The target is a STAS/SEC14 domain-containing protein from Nonlabens. Its site is a mostly helical surface with adjoining loops, mixing hydrophobic and charged side chains.

Target sequence: MRPIKYIELGYAEIFIFQDYLINQIKDGVTVSMEHVHVLRDIIEENFGDRDLVYISNRVGSYSVDPLVYPQVTLIDNLLGMAIITDNVLHEKSVQFEQLFYKRELKVFKTFEDSIAWAAGLVRKAKEAARLE

The binder is an antibody Fv, numbered sequentially along each chain rather than by an antibody scheme.

Starting design: VH: DVQLQESGPSLVKPSQTLSLTCSVTGDSIKVPFLSWIRKFPGNRLEYMGYVLIQGNTKYNPSLKSRISITRDTSKNQYYLDLNSVTTEDTATYYCANLIDNYWGQGTLVTVSA VL: DIVLTQSPATLSVTPGNSVSLSCRASQSISKLLHWYQQKSHESPRLLIKAASRLESGIPSRFSGSGSGTDFTLSINSVETEDFGMYFCQQSYTSNYTFGGGTKLEIK

Predicted structure:
Amino acid sequence: MRPIKYIELGYAEIFIFQDYLINQIKDGVTVSMEHVHVLRDIIEENFGDRDLVYISNRVGSYSVDPLVYPQVTLIDNLLGMAIITDNVLHEKSVQFEQLFYKRELKVFKTFEDSIAWAAGLVRKAKEAARLE
Amino acid sequence: DVQLQESGPSLVKPSQTLSLTCSVTGDSIKVPFLSWIRKFPGNRLEYMGYVLIQGNTKYNPSLKSRISITRDTSKNQYYLDLNSVTTEDTATYYCANLIDNYWGQGTLVTVSA
Amino acid sequence: DIVLTQSPATLSVTPGNSVSLSCRASQSISKLLHWYQQKSHESPRLLIKAASRLESGIPSRFSGSGSGTDFTLSINSVETEDFGMYFCQQSYTSNYTFGGGTKLEIK
Repeated sequence: MRPIKYIELGYAEIFIFQDYLINQIKDGVTVSMEHVHVLRDIIEENFGDRDLVYISNRVGSYSVDPLVYPQVTLIDNLLGMAIITDNVLHEKSVQFEQLFYKRELKVFKTFEDSIAWAAGLVRKAKEAARLE
Repeated sequence: DVQLQESGPSLVKPSQTLSLTCSVTGDSIKVPFLSWIRKFPGNRLEYMGYVLIQGNTKYNPSLKSRISITRDTSKNQYYLDLNSVTTEDTATYYCANLIDNYWGQGTLVTVSA
Repeated sequence: DIVLTQSPATLSVTPGNSVSLSCRASQSISKLLHWYQQKSHESPRLLIKAASRLESGIPSRFSGSGSGTDFTLSINSVETEDFGMYFCQQSYTSNYTFGGGTKLEIK
């Protein structure tokens, strides 16, 4: 599947799709508030108020200031976060991150499963909006 | 349900260390994030800093040389130490989690000779 | 530090009338502006999160708007329990700051 848009940030690569984005953060990066502000701008530019899911493809070794997760939670149209990894150590670190992220968060080993999950979240949100 | 309660002395002499305890009770025993905020006479609020449950801290730069925020997870307690106080440190001190919106009741500390 | 300037310093209103309180940031903070109410001898109470998100349990007469540098808290049909201090707070940086406050008092 081809992305609608590719964005190179130096510290990360972002692939924009209709209802999700995939973010790949490079080795050695420490994710901080500044990176979330850039992500917020990218989401506004490419999705506006339209619902999306954030997919983190954890191919690199990087660290995250856990206070970025409450900031990501404040992005109203970001319905949840999928994390793609086959590394056991990454899976254990996600349990700690869940203390700070207050929306749907799930770990996957494949893109296909994460994309299917993302489609489900977007479909549920659309259905909930129609019933109001 | 989470409850925060500040405790410590209400009077501290200039040049001493102001030490306060925040006790956490309720259903959520793991508070991942705790801050200290103070309100001066005249209603000005100042964010002092935070500690994460894993021990990492960040302090307001204006207080950086004087402040220490620590925790004891076995007691569900968090601590504020403010060194070398002056009368300008007289304030009501709150512990809070600004992310999950929990505030203590606040405790007035007066710094006076 | 990000400076938050609240205006007016004092706002007198007759109950039943509507008011708006202003908070201006010294730089863009996106929508990362939060509103608190504080009555005498009480802890601050969160009203509005992220500029416009009404906190659970807060009456619908409260609303927030704004993005970037200019933010507004609106109270439709002020009630007697609404009098007190109002503060804005930014979370754009981890060195959070508060505005100087607006006192809402009975006219």

All structures and binding outcomes here are computed predictions, and none is measured in an assay. Each step is compared with the parent sequence, meaning the best design so far.

Q: Hypothetically, would light-chain L32I make this binder worse or better at binding the target?

A: Better, by prediction, and it is carried forward. Isoleucine keeps leucine's contacts with target Arg40 and Leu74 but leaves Gln71, which also loses a hydrogen bond from light-chain Ser91. The gain may come from nearby packing, as light-chain His34 now meets target Leu74 and heavy-chain Ile99 meets target Lys102.

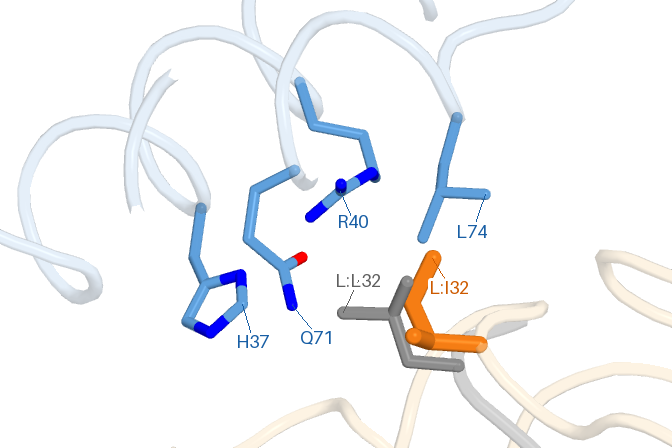
Light-chain L32I near target Arg40, Gln71 and Leu74, with the old side chain gray, the new one orange and target residues blue. In every panel, a dashed line is a polar contact in that particular model; a bond that most other predictions lack is treated as absent in the text.

Q: Do heavy-chain I29L and Q54L with light-chain I32D leave the target bound more firmly?

A: No, less firmly in the model, so the parent sequence stands. Light-chain Asp32 adds a salt bridge to target Arg40 and a hydrogen bond to Gln71. Heavy-chain Leu54 rests on target Phe96 as glutamine does, and heavy-chain Leu29 grazes target Leu99. These plausible contacts do not explain the decline.

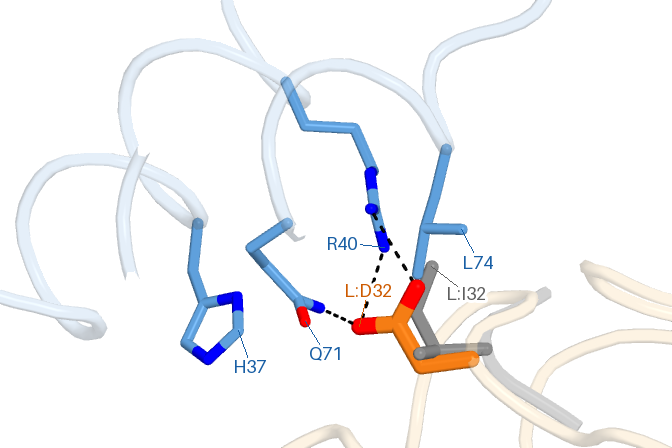
Light-chain I32D near target Arg40, Gln71 and Leu74.

Q: What do light-chain S30T, R53A and Y92F do to complex formation?

A: It is predicted to be disfavoured, and they are dropped. Positions 30 and 92 keep their contacts, but alanine cannot replace arginine's salt bridge to target Asp76. That is the likeliest cost, though it is not tested alone.

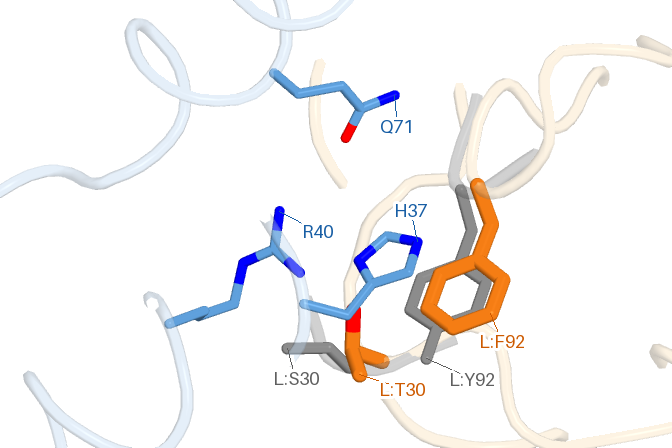
Light-chain Y92F and S30T near target His37 and Arg40.

Q: Does binding get worse or better with heavy-chain K30D plus light-chain S30K and R53Y?

A: Worse, the model predicts, and none is kept. Light-chain Lys30 gains a salt bridge to target Asp41, but light-chain Tyr53 trades the one with target Asp76 for a hydrogen bond and packing. Heavy-chain position 30 leaves target Leu99, and light-chain Lys49 leaves target Leu74. The losses apparently outweigh the gain.

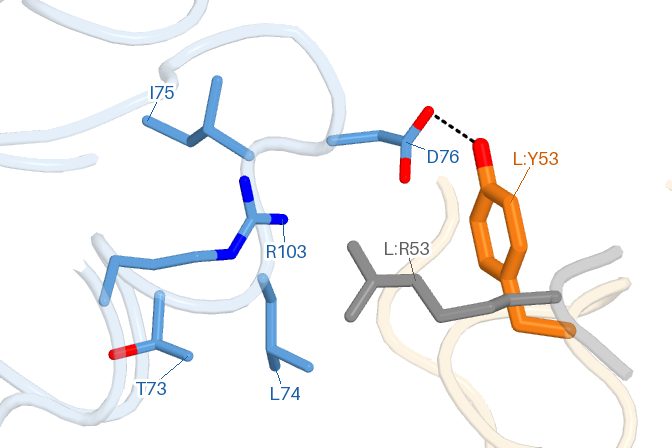
Light-chain R53Y near target Asp76 and Arg103.

Q: Is light-chain Y92Q positive, negative or null for affinity?

A: Strongly negative, by prediction, so tyrosine stays. Glutamine still touches and hydrogen-bonds to target His37, although the backbone hydrogen bond is gone. A flexible amide may cover histidine less well than an aromatic ring.

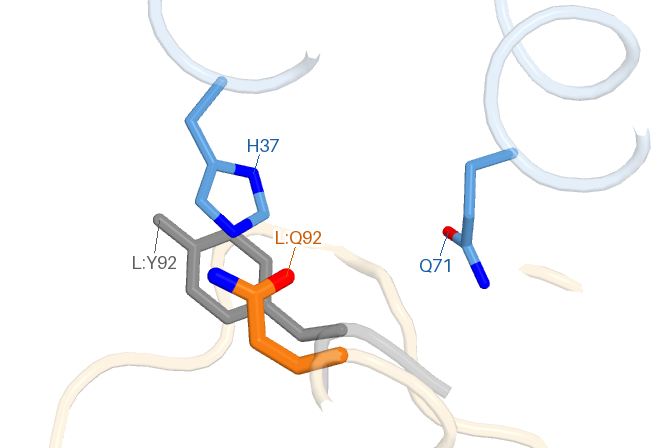
Light-chain Y92Q near target His37 and Gln71.

Q: Would heavy-chain L52S with light-chain S30R and I32D make binding worse or better?

A: Better in the model, giving a new parent sequence. Where serine only grazes target Arg40, light-chain Arg30 lies against it and forms salt bridges with target Asp41 and Glu44. Light-chain Asp32 pairs with Arg40, perhaps easing repulsion between the arginines, and hydrogen-bonds to target Gln71.

The smaller heavy-chain Ser52 gives up target Leu67, while heavy-chain Phe33 gains target Pro66, Pro70 and Phe100. No substitution earns sole credit, and I32D also appears in an earlier unfavourable set.

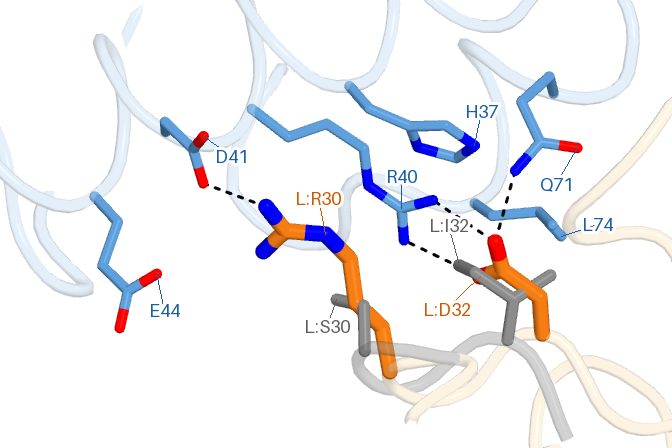
Light-chain I32D and S30R near target Arg40, Asp41, Glu44 and Gln71.

Q: Do light-chain R30H and D32T hold the target more firmly than the parent sequence does?

A: No, less firmly by prediction, so both are discarded. Packing against target Arg40 and Leu74 survives, but the salt bridges to Arg40, Asp41 and Glu44 vanish, along with the hydrogen bond to Gln71. This patch seems to reward complementary charges.

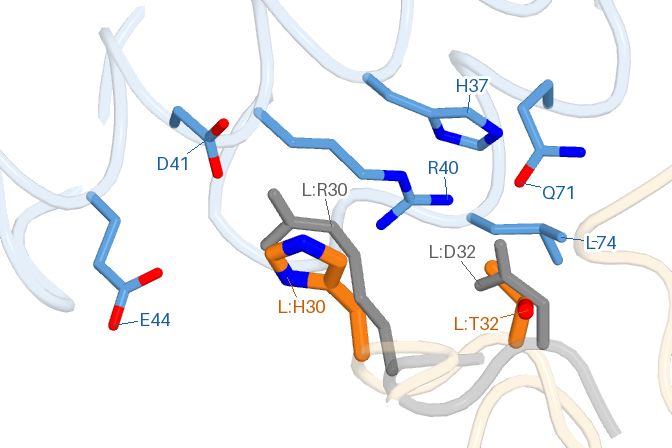
Light-chain R30H and D32T near target Arg40, Asp41 and Glu44.

Q: What is the outcome of heavy-chain F33Y for complex formation?

A: It is predicted to be essentially unaffected, and phenylalanine stays. The more polar tyrosine keeps target Leu67 but loses Pro66, Pro70 and Phe100. The contacts do not explain why this costs so little.

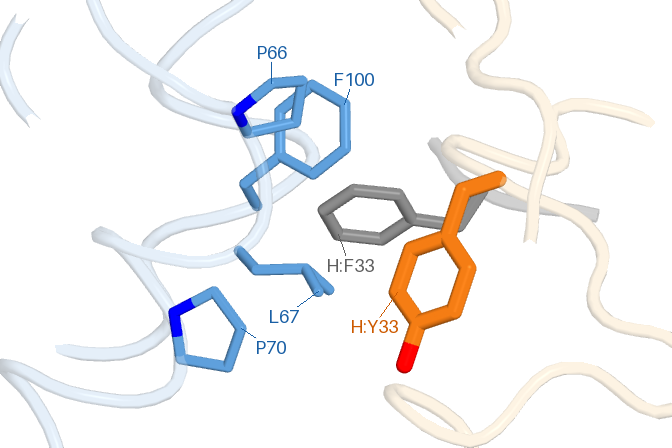
Heavy-chain F33Y near target Pro66, Leu67, Pro70 and Phe100.

Q: On the current parent sequence, does binding get worse or better with light-chain Y92Q?

A: Worse, the model predicts, so tyrosine again stays. This time both the packing and the backbone hydrogen bond with target His37 persist, suggesting that the tyrosine side chain itself matters.

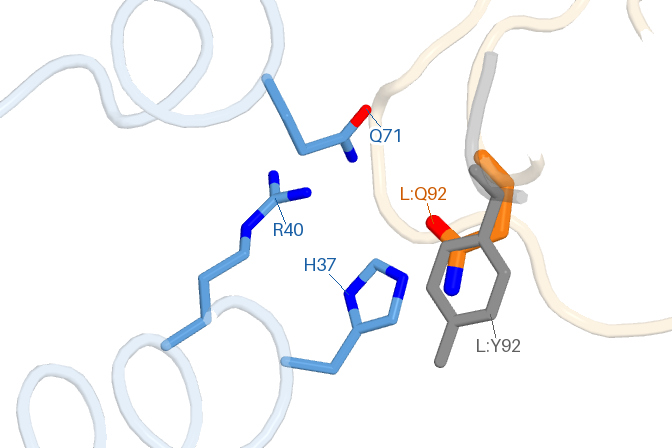
Light-chain Y92Q near target His37, Arg40 and Gln71.

Q: Are light-chain D32V, Y92R and S94T positive, negative or null for affinity?

A: Strongly negative, by prediction, and they are rejected. The model cannot place this variant reliably, so its contacts are unknown. Valine removes the charge partner of target Arg40, while arginine replaces the ring beside target His37 with a positive charge. Either could hurt.

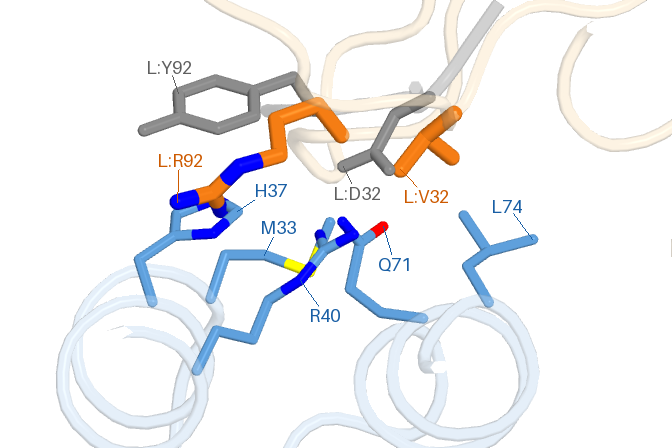
Light-chain Y92R and D32V laid onto the earlier design's pose, near target His37, Arg40 and Gln71.

Q: Would heavy-chain I99V with light-chain R53K make binding worse or better?

A: Neither, in the model, and the parent sequence is retained. The shorter valine only brushes target Pro70 and Lys102. Lysine loses arginine's hydrogen bonds to the backbone of target Thr73 and Leu74 but keeps the Asp76 salt bridge, so charge may be what counts there.

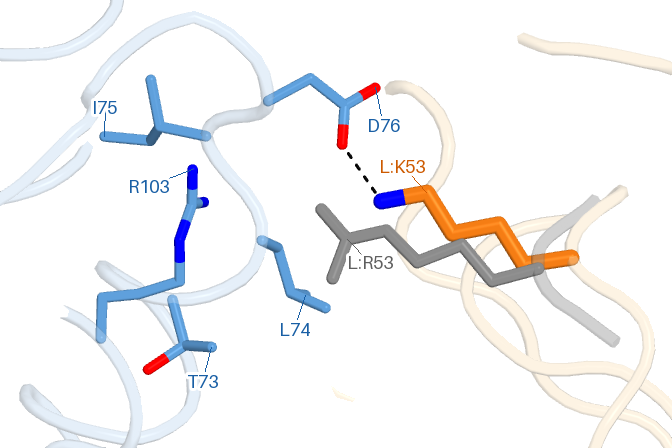
Light-chain R53K near target Thr73, Leu74 and Asp76.

Q: Is the target bound more firmly with light-chain R30K, S91A and S94V?

A: No, far less firmly by prediction, and the set is dropped. Lysine keeps the salt bridges to target Asp41 and Glu44, alanine makes a backbone hydrogen bond with Gln71, and valine settles against Met33 and Leu67. However, heavy-chain Tyr50 and Lys58 lose their hydrogen bond and salt bridge to target Asp65. That may contribute, though the size of the decline is hard to explain.

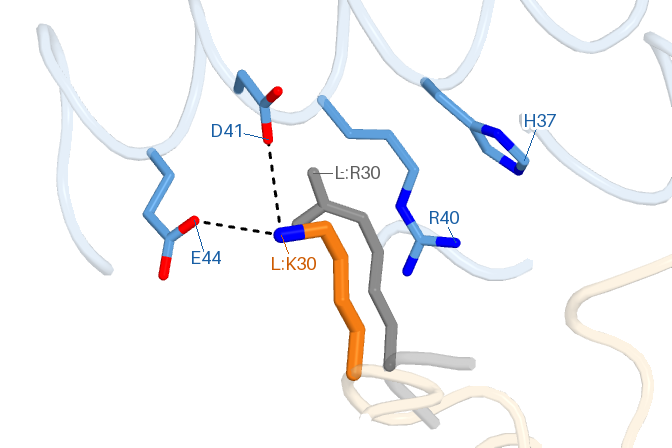
Light-chain R30K near target Arg40, Asp41 and Glu44.

Q: What does heavy-chain N101D do to complex formation?

A: It is predicted to leave it about the same, and is not adopted. Neither asparagine nor aspartate steadily touches the target, which probably explains the tolerance.

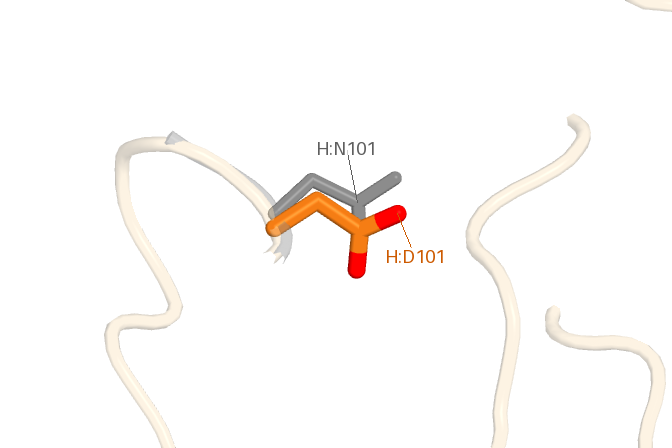
Heavy-chain N101D, with no target residue close enough to draw.

Q: Does binding get worse or better with heavy-chain F33I and Q54L?

A: Better, the model predicts, and both join the parent sequence. Isoleucine keeps target Pro66, Leu67 and Phe100 while releasing Pro70. Leucine reaches target Phe100 as well as glutamine's partner, Phe96. Aliphatic side chains plausibly suit this hydrophobic patch, but neither is tested alone, and Q54L also belongs to an earlier unfavourable set.

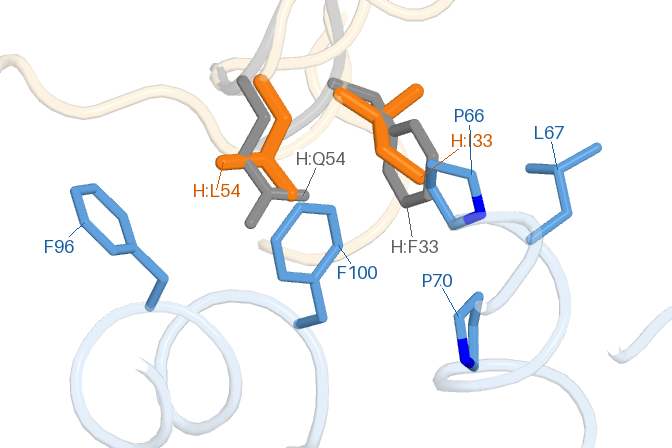
Heavy-chain F33I and Q54L near target Pro66, Leu67, Phe96 and Phe100.

Q: Are heavy-chain I53P plus light-chain K31L and K49D positive, negative or null for affinity?

A: Negative, by prediction, and none is kept. Proline retains target Phe96 but loses Phe100. Light-chain position 49 leaves target Leu74, and light-chain position 31 no longer grazes target Asp76. Thinner packing is a likely cause.

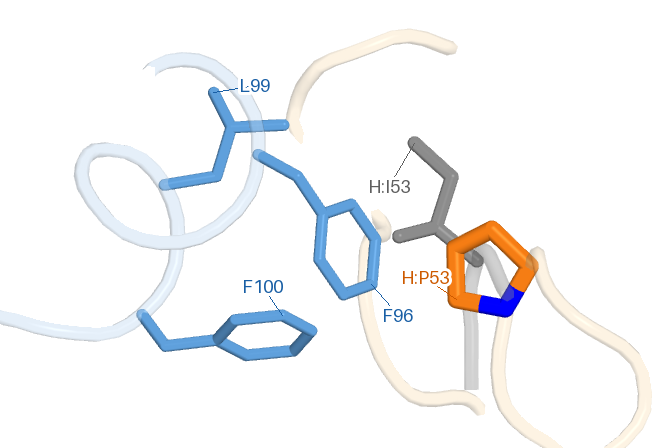
Heavy-chain I53P near target Phe96, Leu99 and Phe100.

Q: Would heavy-chain I29L, I99L and N101D make binding worse or better?

A: Neither, in the model, so the parent sequence stands. Leucine at position 99 covers target Pro70, Phe100 and Lys102 as isoleucine does, and the other substituted positions make no lasting contact.

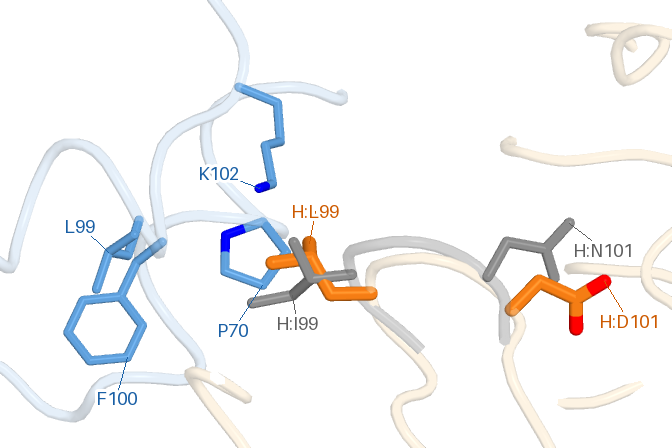
Heavy-chain I99L and N101D, with target Pro70, Phe100 and Lys102.

Q: Does light-chain K31D leave the target bound more firmly?

A: No, about as firmly by prediction, and it is not adopted. Lysine skims target Asp76, whereas aspartate forms a salt bridge with target Arg40. This may add little because light-chain Asp32 already pairs with Arg40, and Asp32 also loses contact with target Leu74.

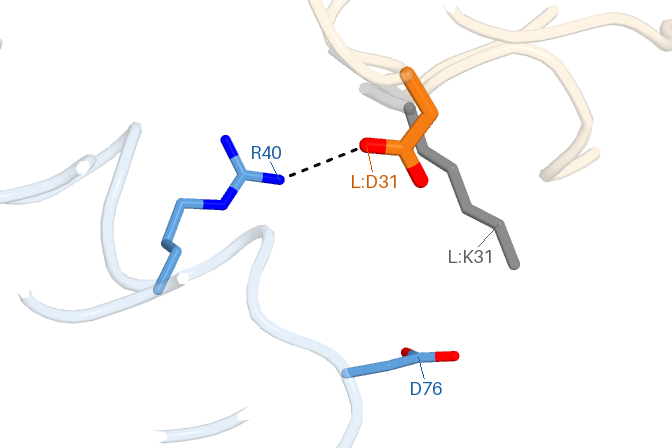
Light-chain K31D near target Arg40 and Asp76.

The best design overall carries heavy-chain F33I, L52S and Q54L with light-chain S30R and L32D, the latter by way of isoleucine. It is predicted to bind far better than the starting design, with a confidently modelled interface.

Final design: VH: DVQLQESGPSLVKPSQTLSLTCSVTGDSIKVPILSWIRKFPGNRLEYMGYVSILGNTKYNPSLKSRISITRDTSKNQYYLDLNSVTTEDTATYYCANLIDNYWGQGTLVTVSA VL: DIVLTQSPATLSVTPGNSVSLSCRASQSIRKDLHWYQQKSHESPRLLIKAASRLESGIPSRFSGSGSGTDFTLSINSVETEDFGMYFCQQSYTSNYTFGGGTKLEIK

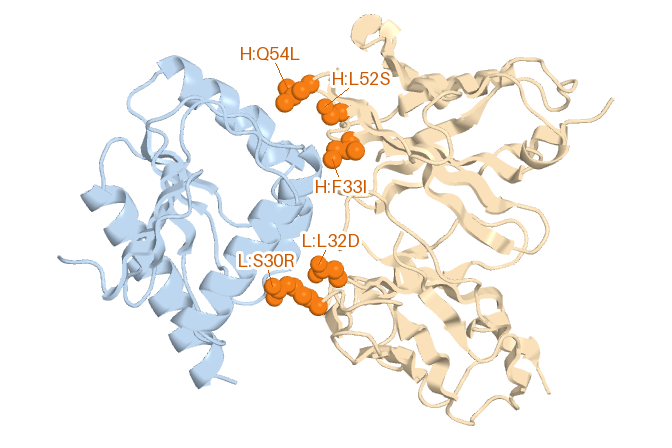
The final complex, with the target pale blue, the binder pale orange and side chains that differ from the start as orange spheres.

Against this target, the predictions favour hydrophobic side chains at heavy-chain positions 32, 33, 53, 54 and 99, covering target Pro66, Leu67, Pro70, Phe96, Leu99 and Phe100, with a small serine accepted at heavy-chain position 52. Around that patch they favour matched charges: light-chain Arg30 for target Asp41 and Glu44, light-chain Asp32 for target Arg40, and arginine or lysine at light-chain position 53 for target Asp76. Heavy-chain Tyr50 and Lys58 hold target Asp65, heavy-chain Asp100 pairs with target Lys102, and light-chain Tyr92 covers target His37.

The predictions argue against glutamine at light-chain position 92, and against sets of substitutions that remove these charge pairs or thin the packing at heavy-chain Ile53 and light-chain Lys49. An extra salt bridge does not assure a predicted gain, so each substitution is best judged alongside those that accompany it.